A nanobody against mycobacterial 3,4-dihydroxy-2-butanone-4-phosphate synthase

The starting design was a 118-residue nanobody that sat against a largely helical patch of its target, 3,4-dihydroxy-2-butanone-4-phosphate synthase from Mycobacteriaceae. Every structure and effect on binding described here was computed rather than measured.

Target sequence: MRDDMVVAEISCGRAAVILDGERGALLFFAAEAASAQLLNFAIRYSSGLIHAAMRSDRLDRLRIHDQPVLPSEDRALGFTVSVDAVGTGTGISGQARAQTLRALGSAQTTPEDLVRPGHVLPVRCPHVPRNAQDLVWDRMVRIVERAGCTPVAAACRLVHDSGDVLDDAAAEDFAATFGLALVSAPQRVRVLAAGA

Starting design: QVQLVESGGGMVQPGGSLRLSCAASGFTLEDNRVSWVRRAPGKGPEWVSTISAYEGRTNYADSVKGRFTISRDNAKNTLYLQMNSLKPEDTALYYCAAADQKNLKSHWGQGTQVTVSS

Predicted starting complex, target first:
């Protein structure tokens, strides 16, 4: 399946696969369309670490702050504090994490609708991607936005039964097995968009 | 077995109106997000509009906002797209599409042709 099909599939609440080379492919879907069934599927075939990729202005409005790091650390990871939606019990079940994702994907959500820490781990997508890692998260958010959804992408790294992440070939096989749309590896959009 | 059948397409002059229908059988439209998607000649699919499950929240592509209205009749299990102020660039094959979360599958209709020209 091609990129054009991914937007249509995401608009209906279907998941898609995005290639990310050696970092491992991700499964993603619109956070506002999250369901227990999508979360059960995602948890079964991934690391189990469920992310919500979203832009800085939305994170700031929700008062979801970056995790503290030591000065010597590379800031390549855009991980924030994790969150749960209020009223989700332990917060860990597929139903609970789906509810948290839907809350993150709702324009009506306020900072008081969330607790910190939790069991969904947002990823900050800056306005201008800073590095290659930012590109894959930004691409998923843009696809979700083009699909007419709040620009919050639920995502997780796909994992083999062996425990390793899926390279591009394995991710293609996964997408074919489950009939999921596939997104090619991100390019440096800034360079291409300059349109010389 | 799931079927989505679009109808209501045709030829219309610029500025005209059409109403598309998508009749569903084998699953319930109210329980699912359902979209209209179009494919213009020589182009890939373009998302047009979506209506959410149950509460029926609607969203539209910028190119059609203010001109098109998506709606759902739950009693008839039918999706509609009211298209007003049609432009030549709206010429396309229009599909309805839904993801069946129970079976983790996508369903598409055959499409209905809309042609806007003088």
């Amino acid at each position: 399946m091609r990129d054009d099909m991914v937007v249509a599939e995401i608009s209906c609440g279907r998941a898609a696969v995005i290639l990310d080379g050696e970092r491992g492919a991700l499964l993603f879907f619109a956070a506002e369309a999250a369901s227990a069934q999508l979360l059960n599927f995602a948890i079964r075939y991934s690391s189990g670490l469920i992310h919500a990729a979203m832009r800085s202005d939305r994170l700031d409005r929700l008062r979801i702050h970056d995790q503290p790091v030591l000065p010597s650390e590379d800031r390549a990871l855009g991980f924030t504090v994790s969150v749960d939606a209020v009223g989700t019990g332990t917060g860990i079940s597929g139903q609970a994490r789906a509810q948290t994702l839907r809350a993150l994907g709702s324009a009506q959500t306020t900072p008081e609708d969330l607790v910190r820490p939790g069991h969904v781990l947002p990823v900050r997508c800056p306005h201008v991607p800073r590095n290659a890692q930012d590109l894959v998260w930004d691409r998923m958010v843009r696809i979700v936005e083009r699909a007419g959804c709040t620009p919050v992408a639920a995502a997780c790294r796909l994992v083999h039964d062996s425990g390793d992440v899926l390279d591009d070939a394995a991710a293609e096989d996964f997408a074919a097995t489950f009939g999921l749309a596939l997104v090619s590896a991100p390019q440096r959009v800034r360079v291409l968009a300059a349109g010389a | 077995q799931v079927q989505l059948v679009e109808s209501g397409g045709g030829m219309v002059q610029p500025g005209g109106s059409l109403r598309l229908s998508c009749a569903a059988s084998g699953f319930t439209l109210e329980d699912n997000r359902v979209s209209w998607v179009r494919r213009a000649p020589g182009k890939g699919p373009e998302w047009v509009s979506t209506i959410s499950a149950y509460e029926g929240r609607t969203n539209y592509a910028d190119s059609v906002k203010g001109r098109f209205t998506i709606s759902r009749d739950n009693a008839k299990n039918t999706l509609y797209l009211q298209m007003n102020s049609l432009k030549p660039e709206d010429t396309a094959l229009y599909y309805c599409a839904a993801a069946d979360q129970k079976n983790l599958k996508s369903h598409w209709g055959q499409g209905t042709q809309v042609t806007v020209s003088s």

Numbering runs sequentially along each chain, without an antibody scheme, and all mutations were in the binder. Its framework residues Val37, Pro45 and Trp108 lay against the target's first helix, covering Asp4, Met5 and Ala8, while Trp47 met target Ser11, Ala147 and Gly148. In CDR1, the first binding loop, Arg33 paired with target Glu32 and Ser35 hydrogen-bonded to target Ser11. Asn59 of CDR2 reached target Gly148, and CDR3 ran past target Glu9, Cys12, Gly13 and Arg14, resting Leu104 on target Phe41.

1. Arg33Met replaced an arginine that touched target Cys12, hydrogen-bonded to the backbone of target Ser11 and formed a salt bridge with target Glu32. The variant ranked higher and became the running best. Methionine gave up both polar interactions but packed against target Ser11, Cys12, Glu32, Ala33 and Cys149. Elsewhere, binder Glu55 gained a hydrogen bond to target Ser106. A flexible, nonpolar chain probably suited this spot because it could fill the space without the cost of stripping water from a charge.

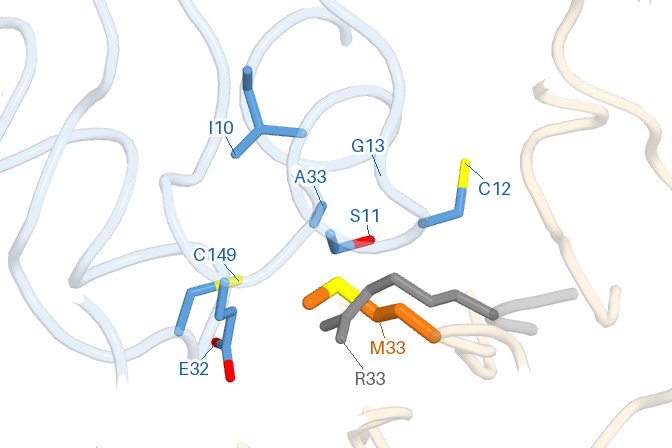
Arg33Met is shown near target Ser11, Cys12, Glu32, Ala33 and Cys149, with the old side chain gray, the new one orange and target residues blue. Only one of the repeated predictions is pictured each time, with dashes for its possible hydrogen bonds; the text follows the consensus of the predictions, so the two can differ.

2. Ser106Asp changed a CDR3 serine that hydrogen-bonded to target Glu9 and lay against target Arg14. The result was a far poorer predicted binder. It could not be placed reliably on the target, so its contacts were unknown, but putting a negative charge beside a glutamate was a likely cause.

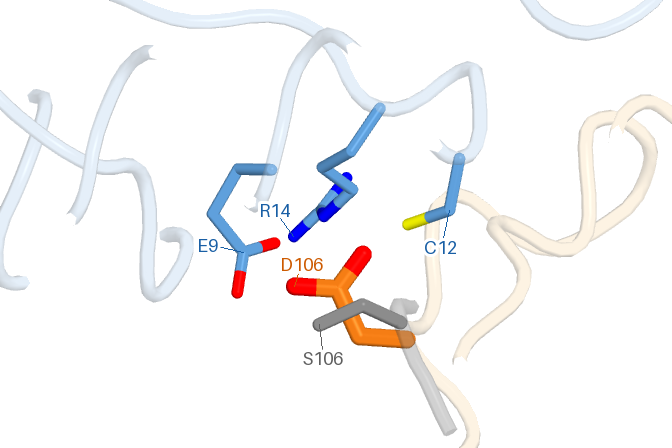
Ser106Asp is shown with target Glu9, Cys12 and Arg14.

3. Tyr54Leu + Lys105Glu altered two peripheral residues: the CDR2 tyrosine had no lasting target contact, and the CDR3 lysine only grazed target Arg14. This pair ranked lower. The replacements were just as detached, and binder Ser106 even gained a hydrogen bond to target Arg14, so the contacts did not explain the decline.

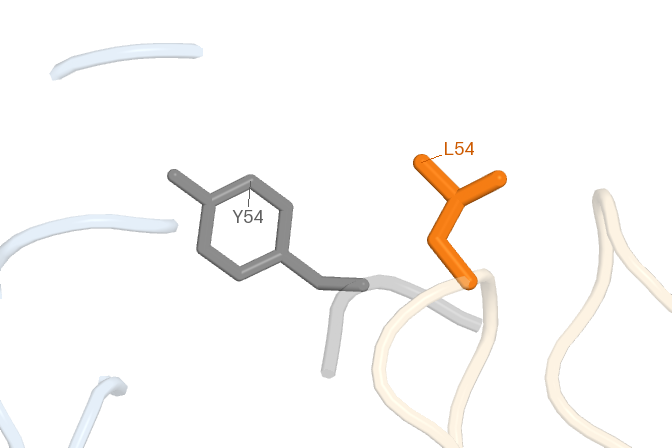
Tyr54Leu is shown, with no target residue near enough to draw.

4. Met33Val + Ser35Phe changed both the methionine nestled among target Cys12, Ala33 and Cys149 and the nearby serine hydrogen-bonded to target Ser11. Together they were expected to reduce affinity sharply. No dependable model of the complex emerged. Valine may have been too short, or phenylalanine too bulky for a space that had held a hydroxyl, but the step did not separate them.

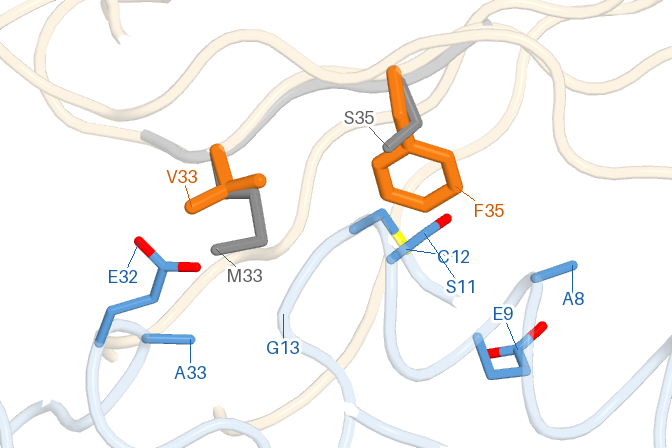
Met33Val + Ser35Phe is shown beside target Ala8, Ser11, Cys12 and Glu32.

5. Ser106Met removed the hydroxyl that bonded to target Glu9. It ranked below the running best. The methionine lay along target Glu9, Cys12 and Arg14, while binder Ser35, Pro45 and Ala97 lost packing against target Ser11, Asp4 and Cys12, respectively. In this background, the longer chain seemed to gain local contact at the expense of the fit elsewhere.

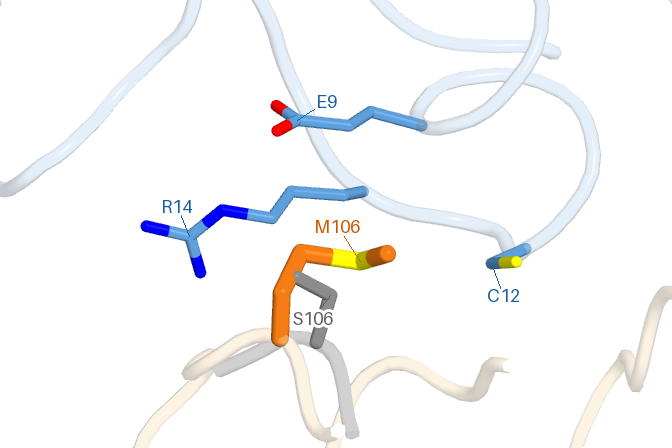
Ser106Met is shown next to target Glu9, Cys12 and Arg14.

6. Met33Arg + Glu55Asp + Gln101Asp reverted the methionine beside target Cys12 and changed two residues that hydrogen-bonded to target Ser106 and Ser35, respectively. The combination ranked far lower. Arginine recovered its salt bridge to target Glu32, but binder Asp55 had no stable partner and Asp101 touched target Ser35 without a hydrogen bond. Step 1 suggested that the reversion contributed, and the lost hydrogen bonds may have added to the cost.

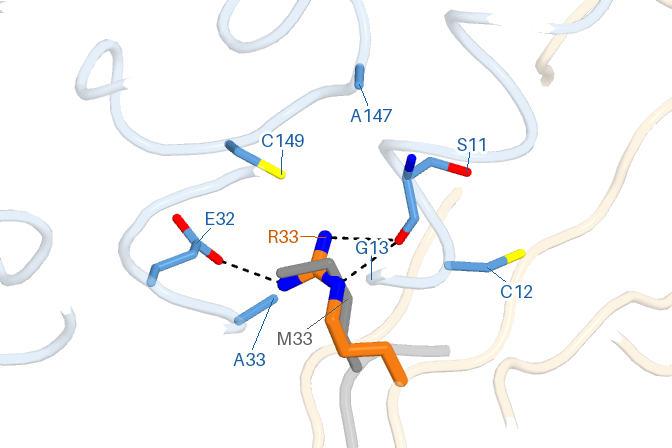
Met33Arg is shown among target Ser11, Cys12, Glu32 and Cys149.

7. Ala97Phe + Gln101His put rings at two CDR3 positions, where alanine had touched target Cys12 and glutamine had bonded to target Ser35. Predicted binding was much poorer, and the nanobody's placement became uncertain. Crowding by phenylalanine where only a methyl group had sat was plausible, although histidine could also have been responsible.

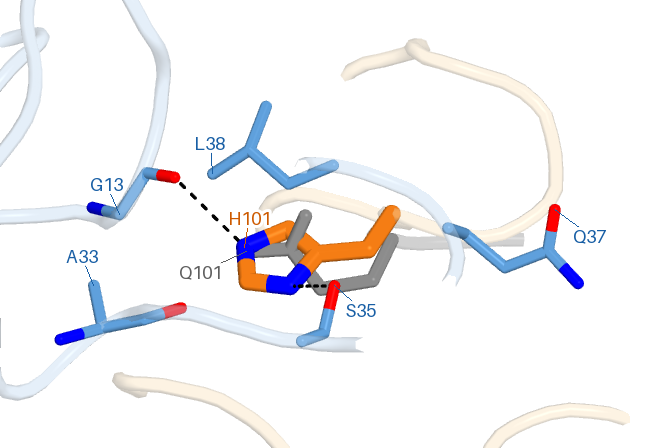
Gln101His is shown with target Gly13, Ala33, Ser35, Gln37 and Leu38.

8. Ser52Lys lengthened a CDR2 residue that only brushed target Glu32. The mutation was expected to reduce affinity greatly. Lysine formed a salt bridge with that glutamate and a hydrogen bond to the backbone of target Gly148. However, binder Met33 and Ser35 lost packing against target Cys149 and Ser11, and binder Glu55 lost its bond to target Ser106. Here the new interactions apparently did not repay the disturbance around them.

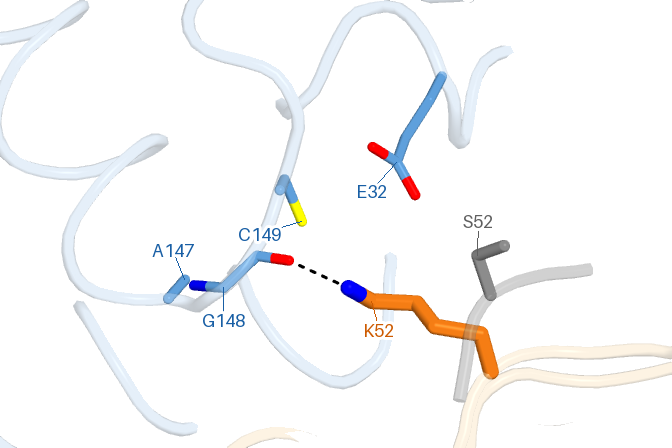
Ser52Lys is shown near target Glu32, Ala147, Gly148 and Cys149.

9. Ser52Lys + Gln101Asp combined the same mutation near target Glu32 with replacement of the glutamine bonded to target Ser35. This design ranked lower than the running best. Lysine made the same polar interactions and also touched target Cys149, while aspartate kept the hydrogen bond. Binder Met33 lost contact with target Glu32, and binder Glu55 again lost its partner. The drop was smaller than with lysine alone, suggesting that aspartate eased the fit in this setting.

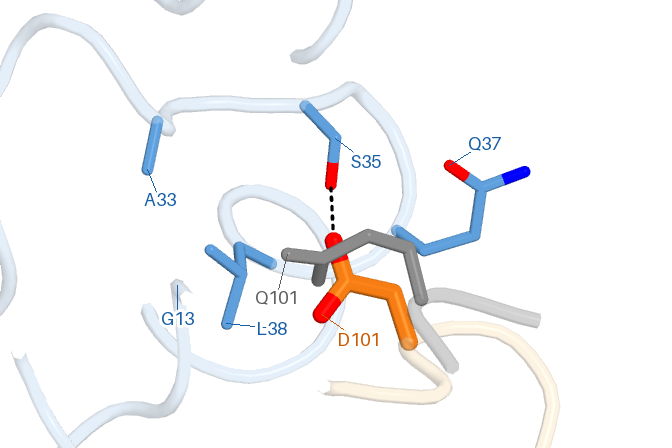
Gln101Asp is shown beside target Gly13, Ala33, Ser35, Gln37 and Leu38.

10. Glu55Asp shortened the CDR2 side chain that hydrogen-bonded to target Ser106. It gave a poorer predicted binder. Aspartate lost that bond and merely skimmed target Ala107 and Gln108. Since the charge was unchanged, the reach provided by glutamate's extra methylene was probably what mattered.

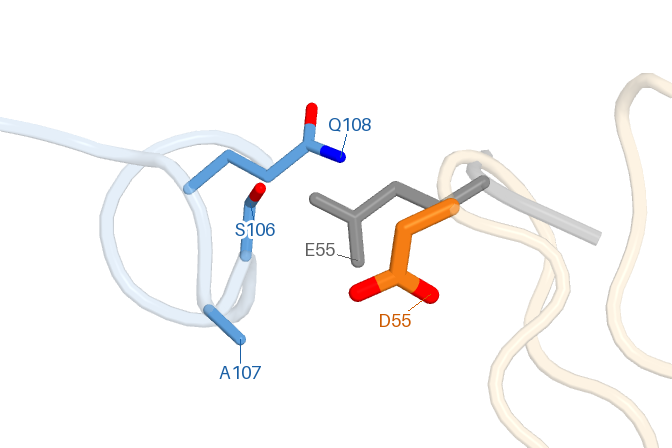
Glu55Asp is shown with target Ser106, Ala107 and Gln108.

11. Ala99Met + Leu104Ile changed two CDR3 residues. The alanine touched target Gly13 and Arg14 and shared a backbone hydrogen bond with target Cys12, while the leucine rested on target Gln37, Leu38 and Phe41. The pair was expected to enhance affinity and joined Met33 in the running best. Binder Met99 reached target Leu38, though the bond to target Cys12 was gone, and Ile104 kept leucine's partners. Added nonpolar packing by methionine was a reasonable explanation, but neither mutation was tested alone.

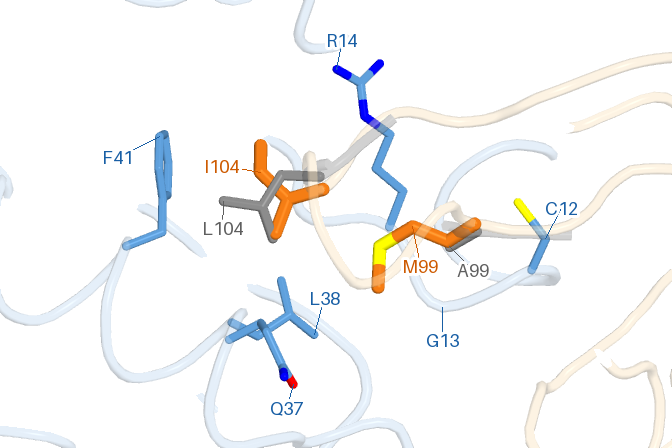
Ala99Met + Leu104Ile is shown against target Gly13, Arg14, Gln37, Leu38 and Phe41.

12. Ser106Phe put an aromatic ring in place of the serine bonded to target Glu9. The variant ranked far below the new running best and had no trustworthy docked arrangement. A broad, rigid ring may have been unable to fit between target Glu9 and Arg14, where a flexible methionine had found room.

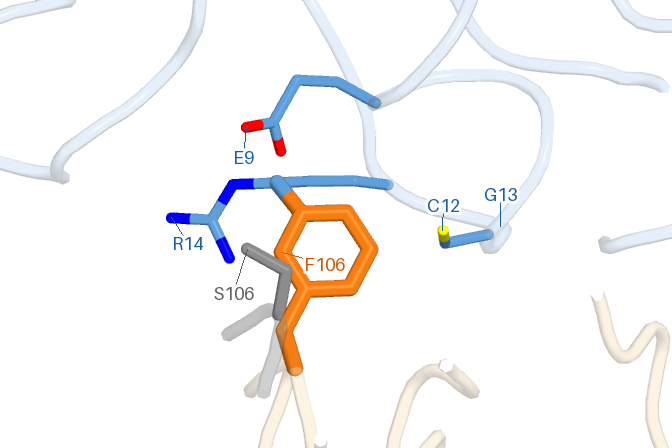
Ser106Phe is shown near target Glu9, Cys12, Gly13 and Arg14.

13. Ser52Lys + Ile104Leu changed the serine at the edge of target Glu32 and reverted the isoleucine lying on target Gln37, Leu38 and Phe41. This was a poorer predicted binder. Leucine kept those contacts, and lysine again engaged target Glu32 and Gly148. Binder Met33 lost target Glu32 and Cys149, and binder Glu55 lost its hydrogen bond, so lysine again appeared to gain at its neighbors' expense.

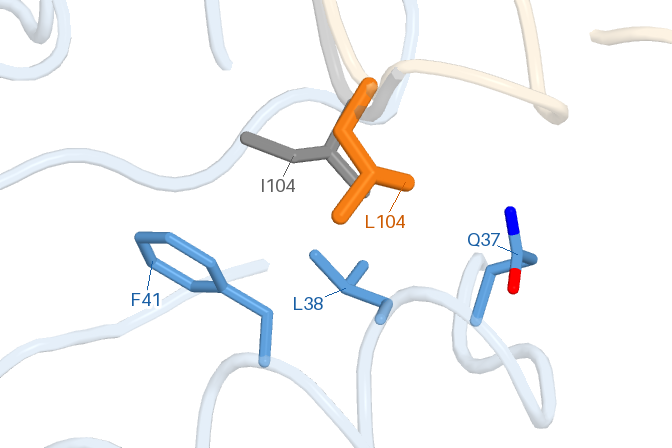
Ile104Leu is shown with target Gln37, Leu38 and Phe41.

14. Ala98Ile enlarged a CDR3 residue that made only glancing contact with target Cys12. The ranking was essentially unchanged, and the mutation was not carried forward. Isoleucine scarcely touched the cysteine either, suggesting that its extra bulk lay mostly outside the interface.

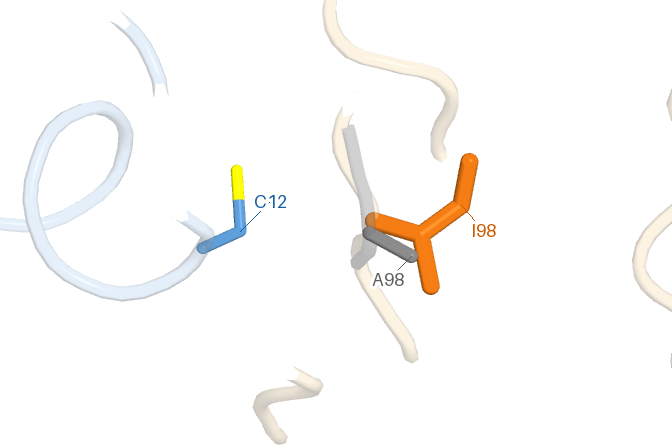
Ala98Ile is shown beside target Cys12.

15. Leu29Val + Met33Arg + Ile104Leu altered a CDR1 leucine with no persistent target contact, the methionine beside target Cys12 and Cys149, and the isoleucine on target Phe41. A large reduction in affinity was predicted. The complex could not be modelled with confidence. Arginine was a suspect, given steps 1 and 6, although valine might also have changed the shape of CDR1.

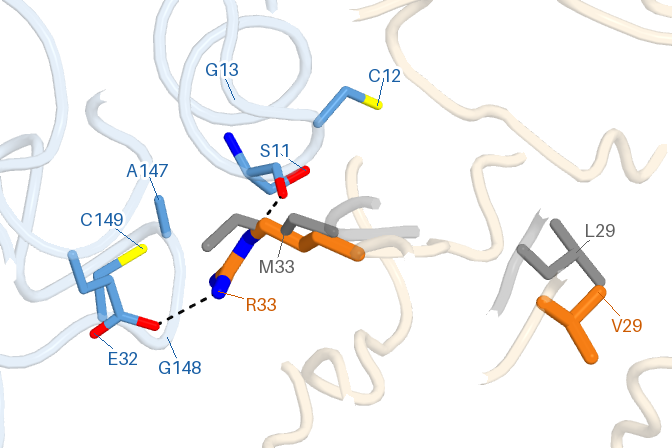
Leu29Val + Met33Arg is shown with target Ser11, Cys12, Glu32 and Cys149.

16. Met33Tyr + Ser52Asp + Ser106Asp replaced the methionine packed against target Cys12, the serine near target Glu32 and the serine bonded to target Glu9. The design ranked far lower, with no reliable binding position. Each aspartate would have faced a target glutamate, making repulsion a likely factor. Tyrosine's own effect could not be distinguished.

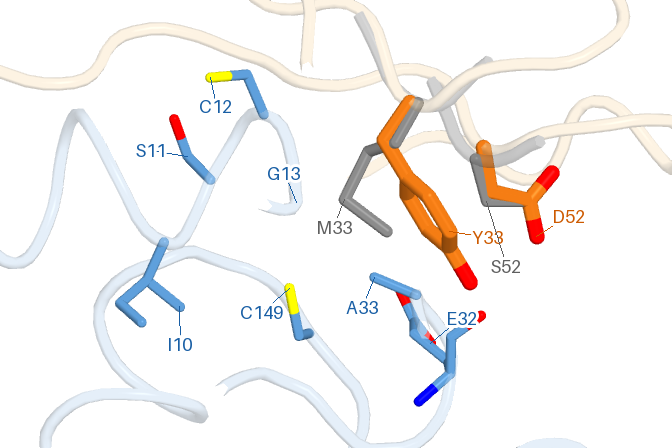
Met33Tyr + Ser52Asp is shown near target Ser11, Cys12, Glu32, Ala33 and Cys149.

17. Ser106Met again removed the hydrogen bond to target Glu9, now in a binder carrying Met99 and Ile104. It produced a much poorer predicted binder. Methionine contacted target Glu9, Cys12 and Arg14, but binder Ser35, Ala97 and Trp108 lost packing against target Ser11, Cys12 and Ala8, respectively. As in step 5, it seemed to unsettle the fit along the helix.

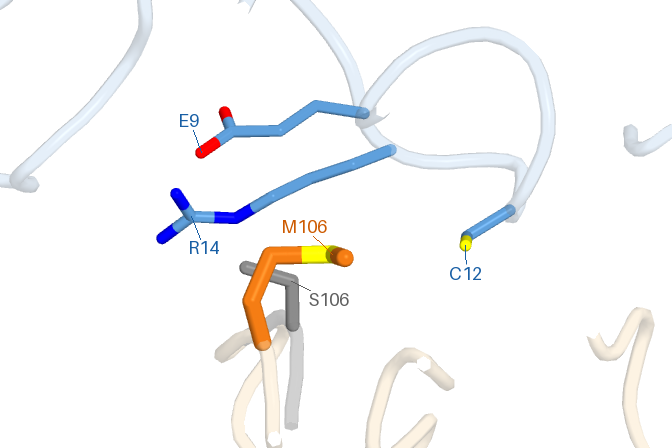
Ser106Met is shown among target Glu9, Cys12 and Arg14.

18. Ser52Lys + Ile104Leu + Ser106Met changed the serine skirting target Glu32, the isoleucine on target Gln37, Leu38 and Phe41, and the serine bonded to target Glu9. The combination ranked higher and became the running best. Lysine bonded to target Glu32 and Gly148, leucine kept isoleucine's partners, and methionine lay along target Glu9, Cys12 and Arg14. Binder Trp108 regained target Met5, although binder Met33 and Ser35 lost some packing. This step united the mutations of steps 13 and 17, each unfavorable on the same background. The contacts did not fully explain the reversal, but binder Ala97 kept the contact with target Cys12 that it had twice lost with Ser106Met alone. Together, the mutations may have let the nanobody settle in a way that accommodated both long side chains.

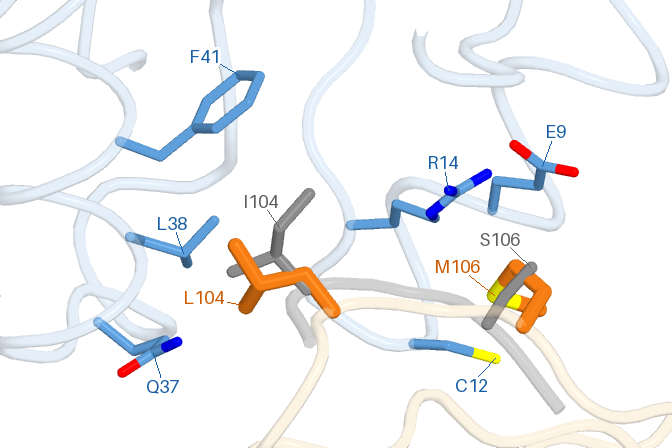
Ile104Leu + Ser106Met is shown with target Glu9, Cys12, Arg14, Gln37, Leu38 and Phe41.

The best design overall came from step 18 and differed from the start by Arg33Met + Ser52Lys + Ala99Met + Ser106Met. It ranked far higher than the starting design, and its interface was predicted with confidence.

Final design: QVQLVESGGGMVQPGGSLRLSCAASGFTLEDNMVSWVRRAPGKGPEWVSTIKAYEGRTNYADSVKGRFTISRDNAKNTLYLQMNSLKPEDTALYYCAAMDQKNLKMHWGQGTQVTVSS

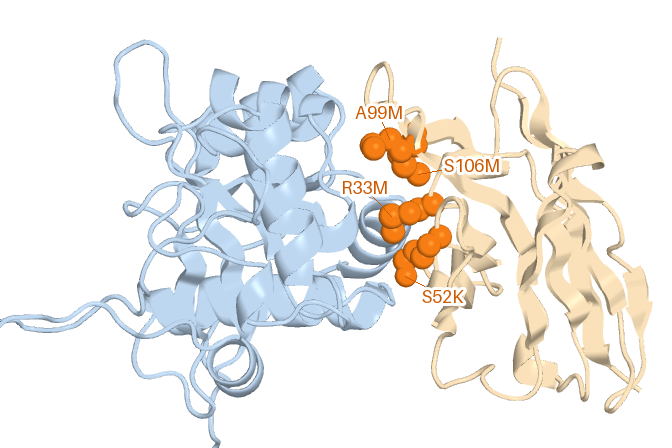
The whole final complex is shown with the target pale blue, the binder pale orange and the side chains that differ from the start as orange spheres.

For this target, the predictions favored flexible, nonpolar side chains around the end of its first helix, at Cys12, Gly13 and Arg14. Methionine at binder position 33 had the clearest individual support. Methionine at 99 arrived as part of a favorable pair, and either leucine or isoleucine at 104 covered target Leu38 and Phe41. Binder Val37, Pro45, Trp47 and Trp108 supplied framework packing and Asn59 bonded to target Gly148, though none was varied. The best design also kept a small hydroxyl at binder position 35, facing target Ser11, and glutamate at 55, which had outranked aspartate.

Lysine at binder position 52, paired with target Glu32, and methionine at 106 were favored only together, in a design carrying Met99 and Leu104. Otherwise, serine was preferred at both. The predictions argued against aspartate or phenylalanine at 106 and arginine at 33. Less certainly, because they appeared only alongside other mutations, an acid at 52 and large rings at 35 or 97 were also choices to avoid. Above all, a new contact was no assurance of better predicted binding, since its value depended on how the rest of the interface adjusted.